Mutating a minibinder against 7,8-dihydroneopterin aldolase

The binder covered a largely helical face of the target, 7,8-dihydroneopterin aldolase from an unclassified Candidatus Peregrinibacteria, along with the adjoining loops. All structures and binding outcomes here were computed predictions, with nothing measured in an assay.

Target sequence: MDTIHIEDLMLSTCIGITDEERSKPQTVKISVWLRTDISKAAKTDDINDTIDYAEVAKQIQILGKQERKTIERFAEDISQMILQKFDTNDVSVSVRKYCLEETDSVAITIHRSLTS

Starting binder, 94 residues: GEITKLDAVIDRDKDGNIVGTLLIKDADGNYPTVLVFTNPKKLRALKKNDPAKYAALVKQREESIAETRAWLKEVAPDAVAEFDAFVAEIKALQ

Each round mutated the incumbent, the best design up to that point. Mutated residues are always the binder's, and the partners they touch are the target's.

Round 1 tried Val36Glu in the third strand, where valine lay against Met81 and Lys85. It was predicted to weaken binding greatly, and no reliable docking remained. Burying a carboxylate against methionine was probably too costly, even with a lysine nearby.

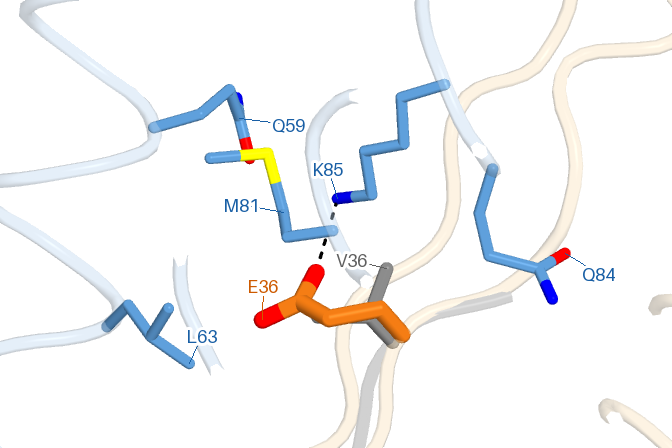
Val36Glu near the target's Met81 and Lys85, with the old side chain gray, the new one orange and target residues blue. Each close-up shows one of several predicted models, with close polar atoms joined by dashes; only those that persist from model to model count as bonds in the text.

Round 2 combined Val19Trp + Lys41Asn + Lys42Tyr. Val19, in the second strand, touched Lys85. In the first helix, Lys41 had no lasting partner, while Lys42 hydrogen-bonded to the backbone of Leu83, Phe86 and Thr88. The predicted result was a large loss of binding, with no dependable placement. Removing the Lys42 amine was a plausible cause, though not isolated.

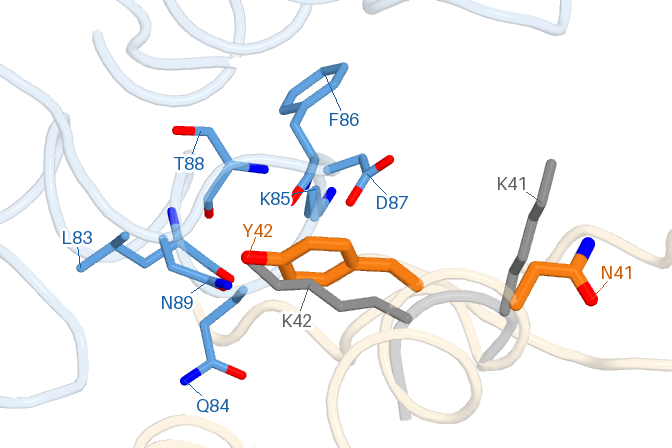
Lys42Tyr and Lys41Asn laid onto the earlier pose, beside target residues Leu83 to Asn89.

Round 3 made Val34Ile + Leu57Tyr + Gln60Asn. Val34, in the third strand, rested on Leu63 and Gln66. In the second helix, Leu57 met Gln84 and Leu114, and Gln60 hydrogen-bonded to Gln80 and Gln84. Modelled binding was far weaker than the incumbent's. No convincing complex formed, leaving no contacts to show which mutation was responsible.

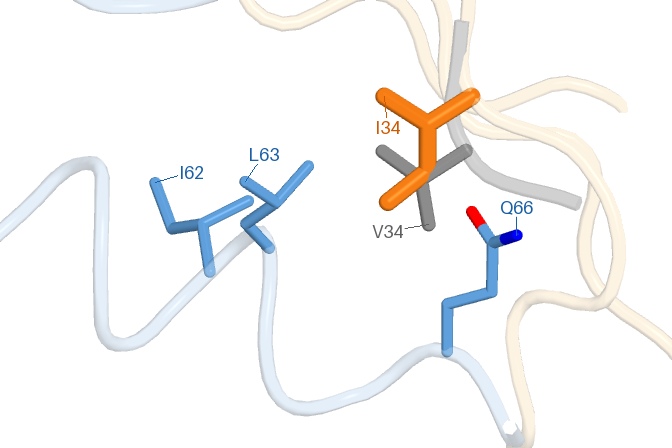
Val34Ile near the target's Ile62, Leu63 and Gln66.

Round 4 tested Val36Ile, adding a carbon to the valine against Met81 and Lys85. Predicted binding deteriorated. Isoleucine kept both partners and also reached Leu63, so the contacts did not explain the loss; perhaps valine already filled the space.

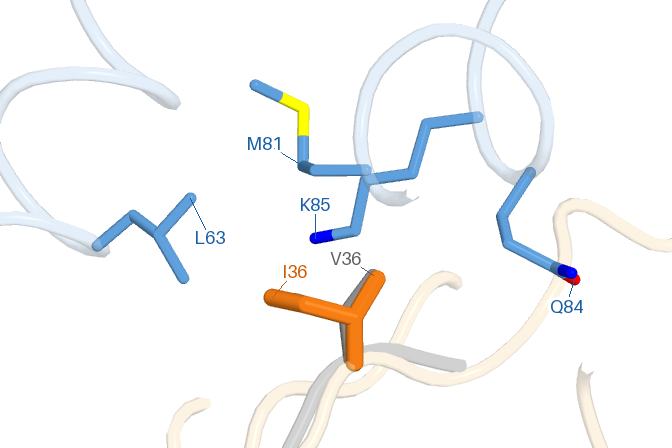
Val36Ile among the target's Leu63, Met81 and Lys85.

Round 5 paired Leu23Phe + Arg61Tyr. Leu23, in the second strand, leaned on Lys65, and Arg61, in the second helix, only grazed Gln84. The pair was computed to be very unfavorable for binding, and the docking became uncertain. Either ring might have crowded the interface.

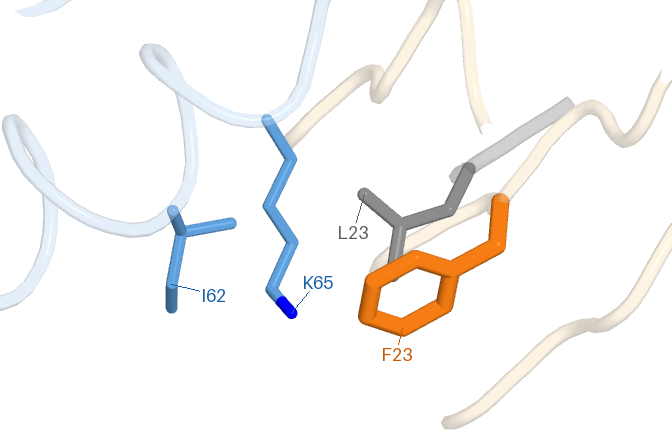
Leu23Phe laid onto the earlier pose, near the target's Ile62 and Lys65.

Round 6 brought Asn30Arg + Gln60Met. Asn30, in a loop, touched the target's Glu67, and Gln60 bonded to Gln80 and Gln84. The prediction placed this variant above the incumbent, which it replaced. Arginine formed a salt bridge with that glutamate and a hydrogen bond to the Arg22 backbone, while methionine lay along Gln80, Leu83 and Gln84. Charge pairing and nonpolar packing may both have helped, although the binder's Leu57 lost its backbone bond to Gln84.

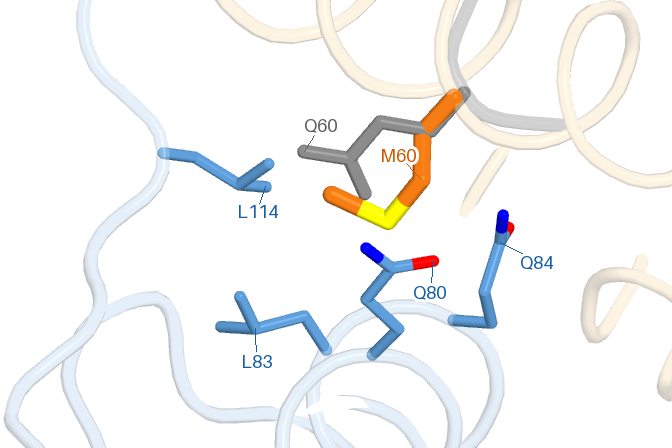
Gln60Met near the target's Gln80, Leu83 and Gln84.

Round 7 introduced Val19Phe + Thr38Pro + Ser64Arg. Val19 by then only brushed Lys85, the loop residue Thr38 hydrogen-bonded to Gln84, and Ser64, in the second helix, had no regular partner. The set was predicted to strengthen binding and was carried forward. Phenylalanine settled on Lys85, and proline touched Gln84 without the hydrogen bond. Arginine, despite approaching Arg73, made a salt bridge with Asp77 and a hydrogen bond to Gln80. The longer reach at 19 and 64 may have helped, but the contributions were not separated.

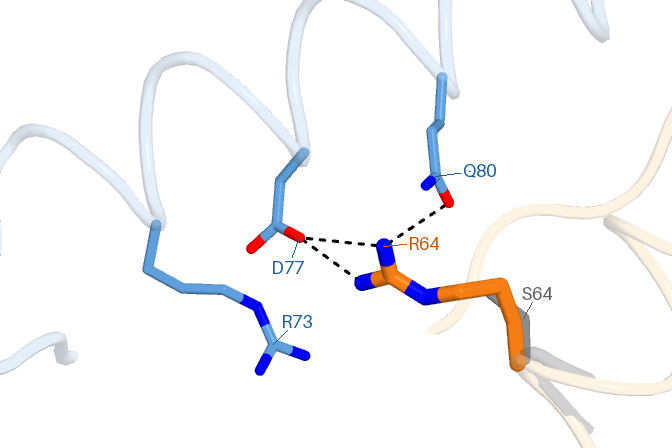
Ser64Arg near the target's Arg73, Asp77 and Gln80.

Round 8 tried Lys42Ser, shortening the lysine that bonded to Asn89 and the backbone of Leu83, Phe86 and Thr88. The modelled result was a severe loss of binding. Serine held no lasting contact, and the binder's nearby Asn39 lost its backbone bond to Gln84. The lysine had probably capped the end of the target helix, where exposed carbonyls welcome a positive charge.

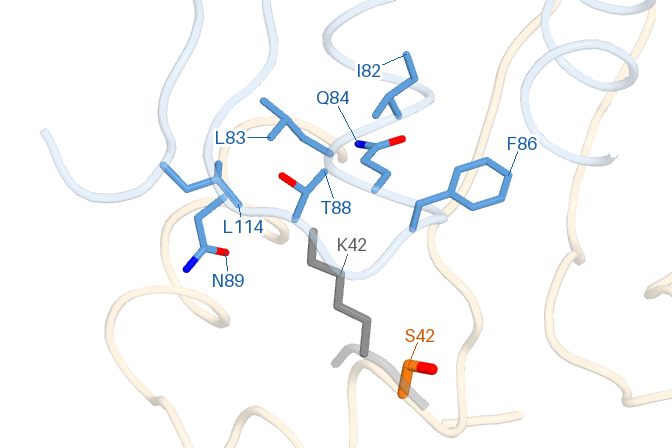
Lys42Ser near the target's Leu83, Phe86, Thr88 and Asn89.

Round 9 combined Lys14Ile + Val36Phe + Met60Leu. Lys14, in a loop, touched Ile47; Val36 sat on Met81 and Lys85; and Met60 covered Gln80, Leu83 and Gln84. Predicted binding was much weaker than the incumbent's. Isoleucine shifted to Asn48, phenylalanine spread onto Leu63, Gln80 and Gln84, and leucine hardly reached the target. The binder's Arg64 also let go of Gln80, suggesting that the ring had pushed the second helix away, though any of the mutations could have contributed.

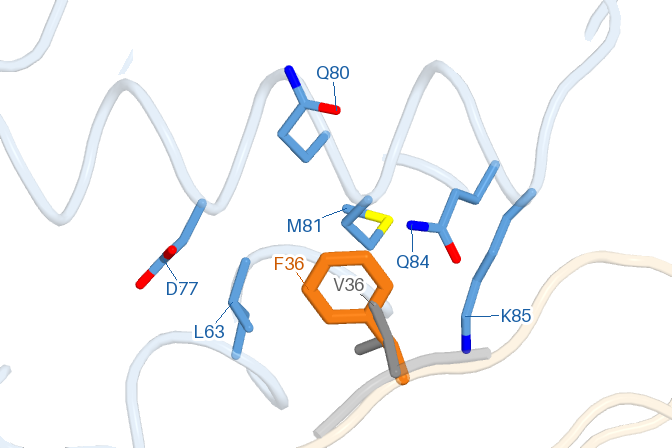
Val36Phe among the target's Leu63, Gln80, Met81, Gln84 and Lys85.

Round 10 tested Asp15Lys, at a loop aspartate that just skimmed Asn48. Predicted binding improved, and this became the incumbent. Lysine lay against Asn48 and hydrogen-bonded to the Thr50 backbone, while the binder's Lys14 left Ile47. A long donor probably suited this backbone better than a short acid did.

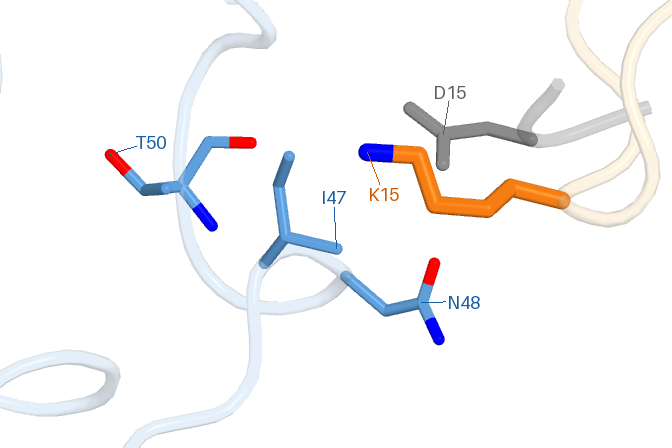
Asp15Lys near the target's Ile47, Asn48 and Thr50.

Round 11 made Arg30Asn + Glu67Asp. Arg30 bridged to the target's Glu67 and bonded to the backbone of Arg22 and Ser23, while the binder's own Glu67, in the second helix, paired with Arg73. The combination was computed to be unfavorable for binding. Asparagine merely touched the target's glutamate, and aspartate found no partner. Either lost salt bridge could have accounted for the decline.

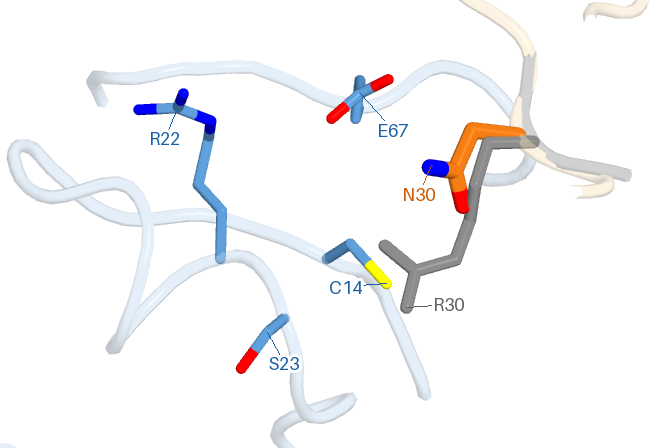
Arg30Asn near the target's Arg22, Ser23 and Glu67.

Round 12 tried Arg30Asp, reversing the charge of the arginine that held Arg22, Ser23 and the target's Glu67. Its predicted binding fell below the incumbent's. Aspartate lost those bonds and sat close to the glutamate, so repulsion probably replaced attraction.

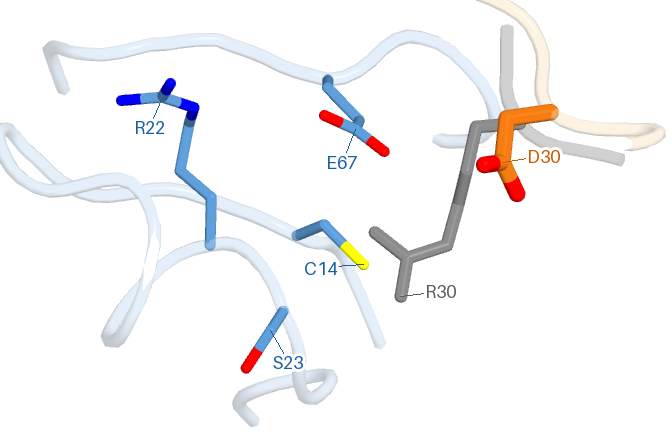
Arg30Asp near the target's Arg22, Ser23 and Glu67.

Round 13 paired Lys14Arg + Arg64Met. Lys14 no longer had a steady partner, whereas Arg64 engaged Asp77 and Gln80. The pair was predicted to weaken binding. Neither new side chain held the target, and the binder's Glu67 lost its bridge to Arg73. Position 64 was the likelier cause, since methionine had the length but not the charge.

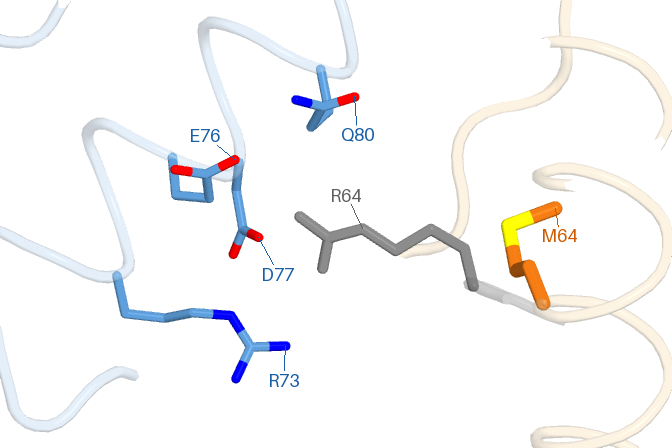
Arg64Met near the target's Arg73, Asp77 and Gln80.

Round 14 brought Phe19Lys + Glu67Trp. Phe19 by then rested on Glu55, Gln59, Lys85 and Phe86, and the binder's Glu67 bridged to Arg73. The expected result was a loss of binding. Lysine only grazed Gln59 and Lys85, and tryptophan scarcely met Arg73. Losing the ring's packing, the ion pair or both would have explained it.

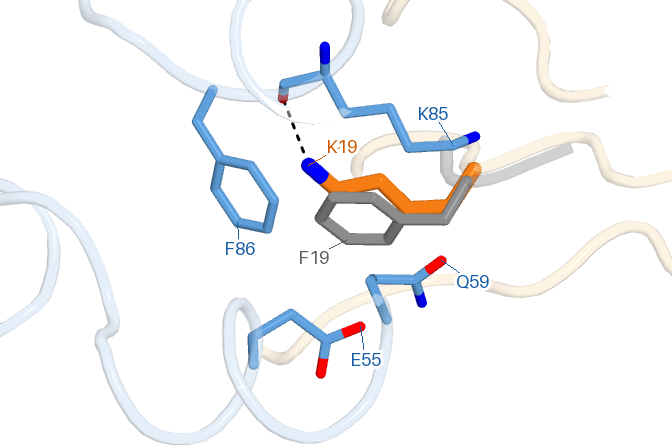
Phe19Lys near the target's Glu55, Gln59, Lys85 and Phe86.

Round 15 combined Lys15Asn + Arg30Asp, replacing the lysine on Asn48 and Thr50 and the arginine on Arg22, Ser23 and the target's Glu67. Modelled binding was weaker than the incumbent's. Asparagine only brushed Asn48, seemingly too short for Thr50, and aspartate made no lasting contact. Arg30Asp had already been costly alone, so the share due to Lys15Asn was unclear.

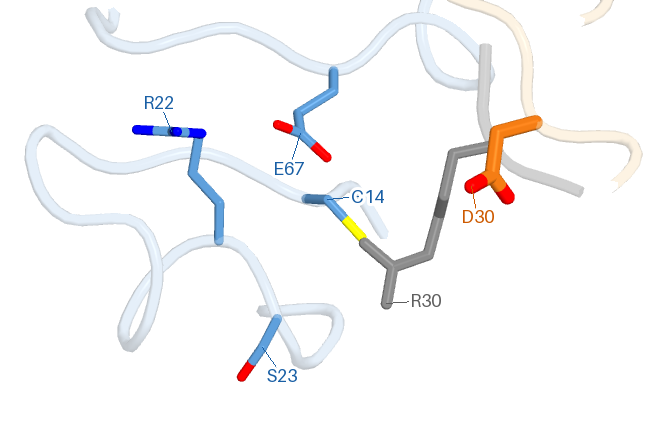
Arg30Asp, from the variant with Lys15Asn, near the target's Arg22, Ser23 and Glu67.

Round 16 made Phe19Arg + Lys53Ile. Phe19 spanned Glu55, Gln59, Lys85 and Phe86, and Lys53, in the second helix, touched Asn89 and Leu114. Predicted binding declined. Arginine formed a salt bridge with Glu55 but gave up the ring's other partners, and isoleucine kept only Leu114. The new ion pair apparently did not repay the packing lost at the two positions.

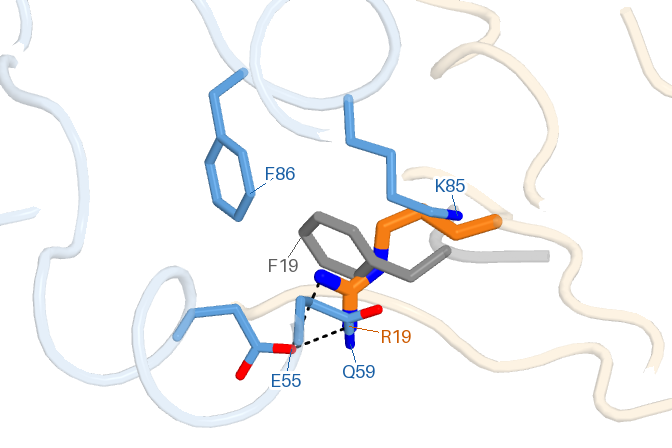
Phe19Arg near the target's Glu55, Gln59, Lys85 and Phe86.

Round 17 tried Val34Gly + Lys42Ser, trimming the valine on Leu63 and Gln66 and the lysine bonded around Phe86. The pair was computed to be highly unfavorable for binding. Glycine kept only the backbone bond to Gln66, and serine again had no partner. Lys42Ser alone had caused a large drop, so the cost of Val34Gly remained unknown.

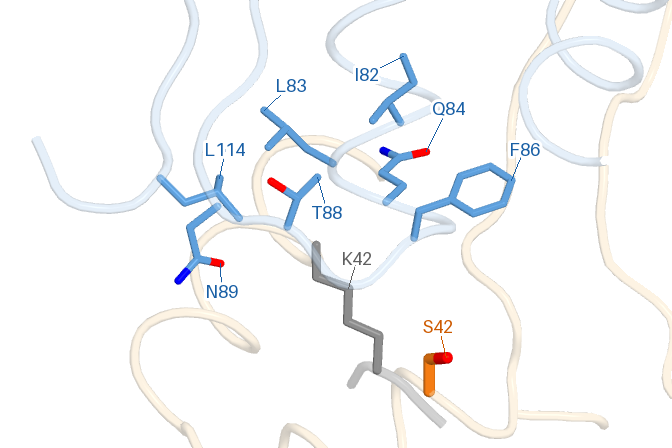
Lys42Ser, from the variant with Val34Gly, near the target's Leu83, Phe86 and Thr88.

Round 18 tested Lys42Val, at the lysine bonded to Leu83, Phe86, Thr88 and Asn89. The prediction put it far below the incumbent. Valine touched Gln84, Lys85 and Phe86 but could offer no side-chain hydrogen bonds. As with serine and tyrosine, the long, charged amine seemed to be what was missing.

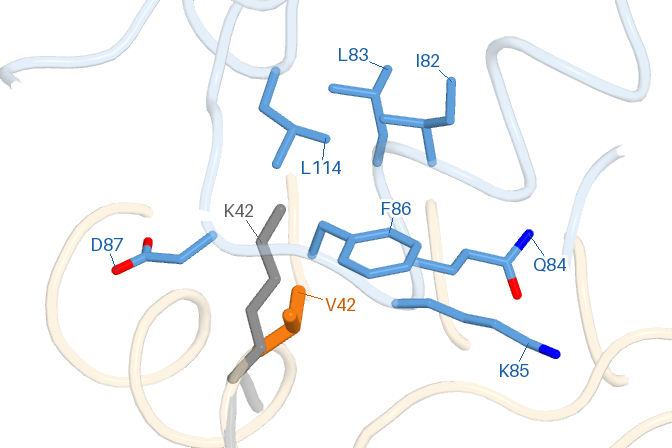
Lys42Val near the target's Gln84, Lys85 and Phe86.

The best design was the one from round 10, carrying Asp15Lys + Val19Phe + Asn30Arg + Thr38Pro + Gln60Met + Ser64Arg. It was predicted to bind far better than the start, with a confidently modelled interface.

Final binder: GEITKLDAVIDRDKKGNIFGTLLIKDADGRYPTVLVFPNPKKLRALKKNDPAKYAALVKMREERIAETRAWLKEVAPDAVAEFDAFVAEIKALQ

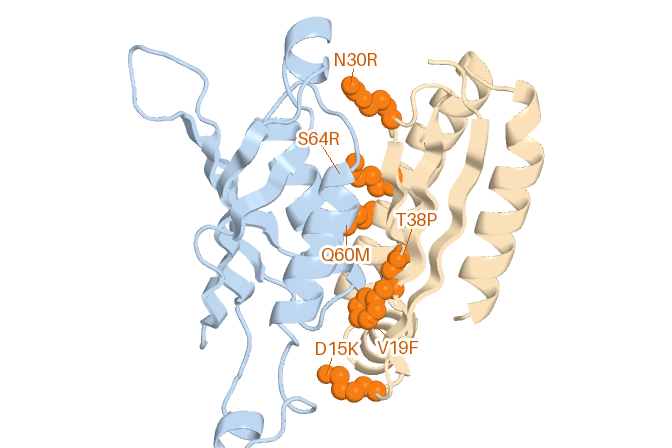
The final complex, with the target pale blue, the binder pale orange and side chains that differ from the start as orange spheres.

For this target, the predictions most clearly favored lysine at binder position 42, donating to the backbone around Leu83 to Thr88, and valine at 36, against Met81 and Lys85. Around that core, they favored long, positive side chains: lysine at 15 for the Thr50 backbone, arginine at 30 for the target's Glu67, and arginine at 64 for Asp77. Phenylalanine at 19, methionine at 60 and glutamate at 67, opposite Arg73, also appeared to suit the surface, though these and Arg64 were only varied alongside other mutations. The binder's Tyr31, Val34 and Asn39 supplied backbone bonds to the target's Glu67, Gln66 and Gln84.

The predictions argued against replacing Lys42, putting an acid or extra bulk at 36, putting an acid at 30, and probably against trading the ring at 19 for a positive side chain. Touching more of the target did not by itself improve predicted binding.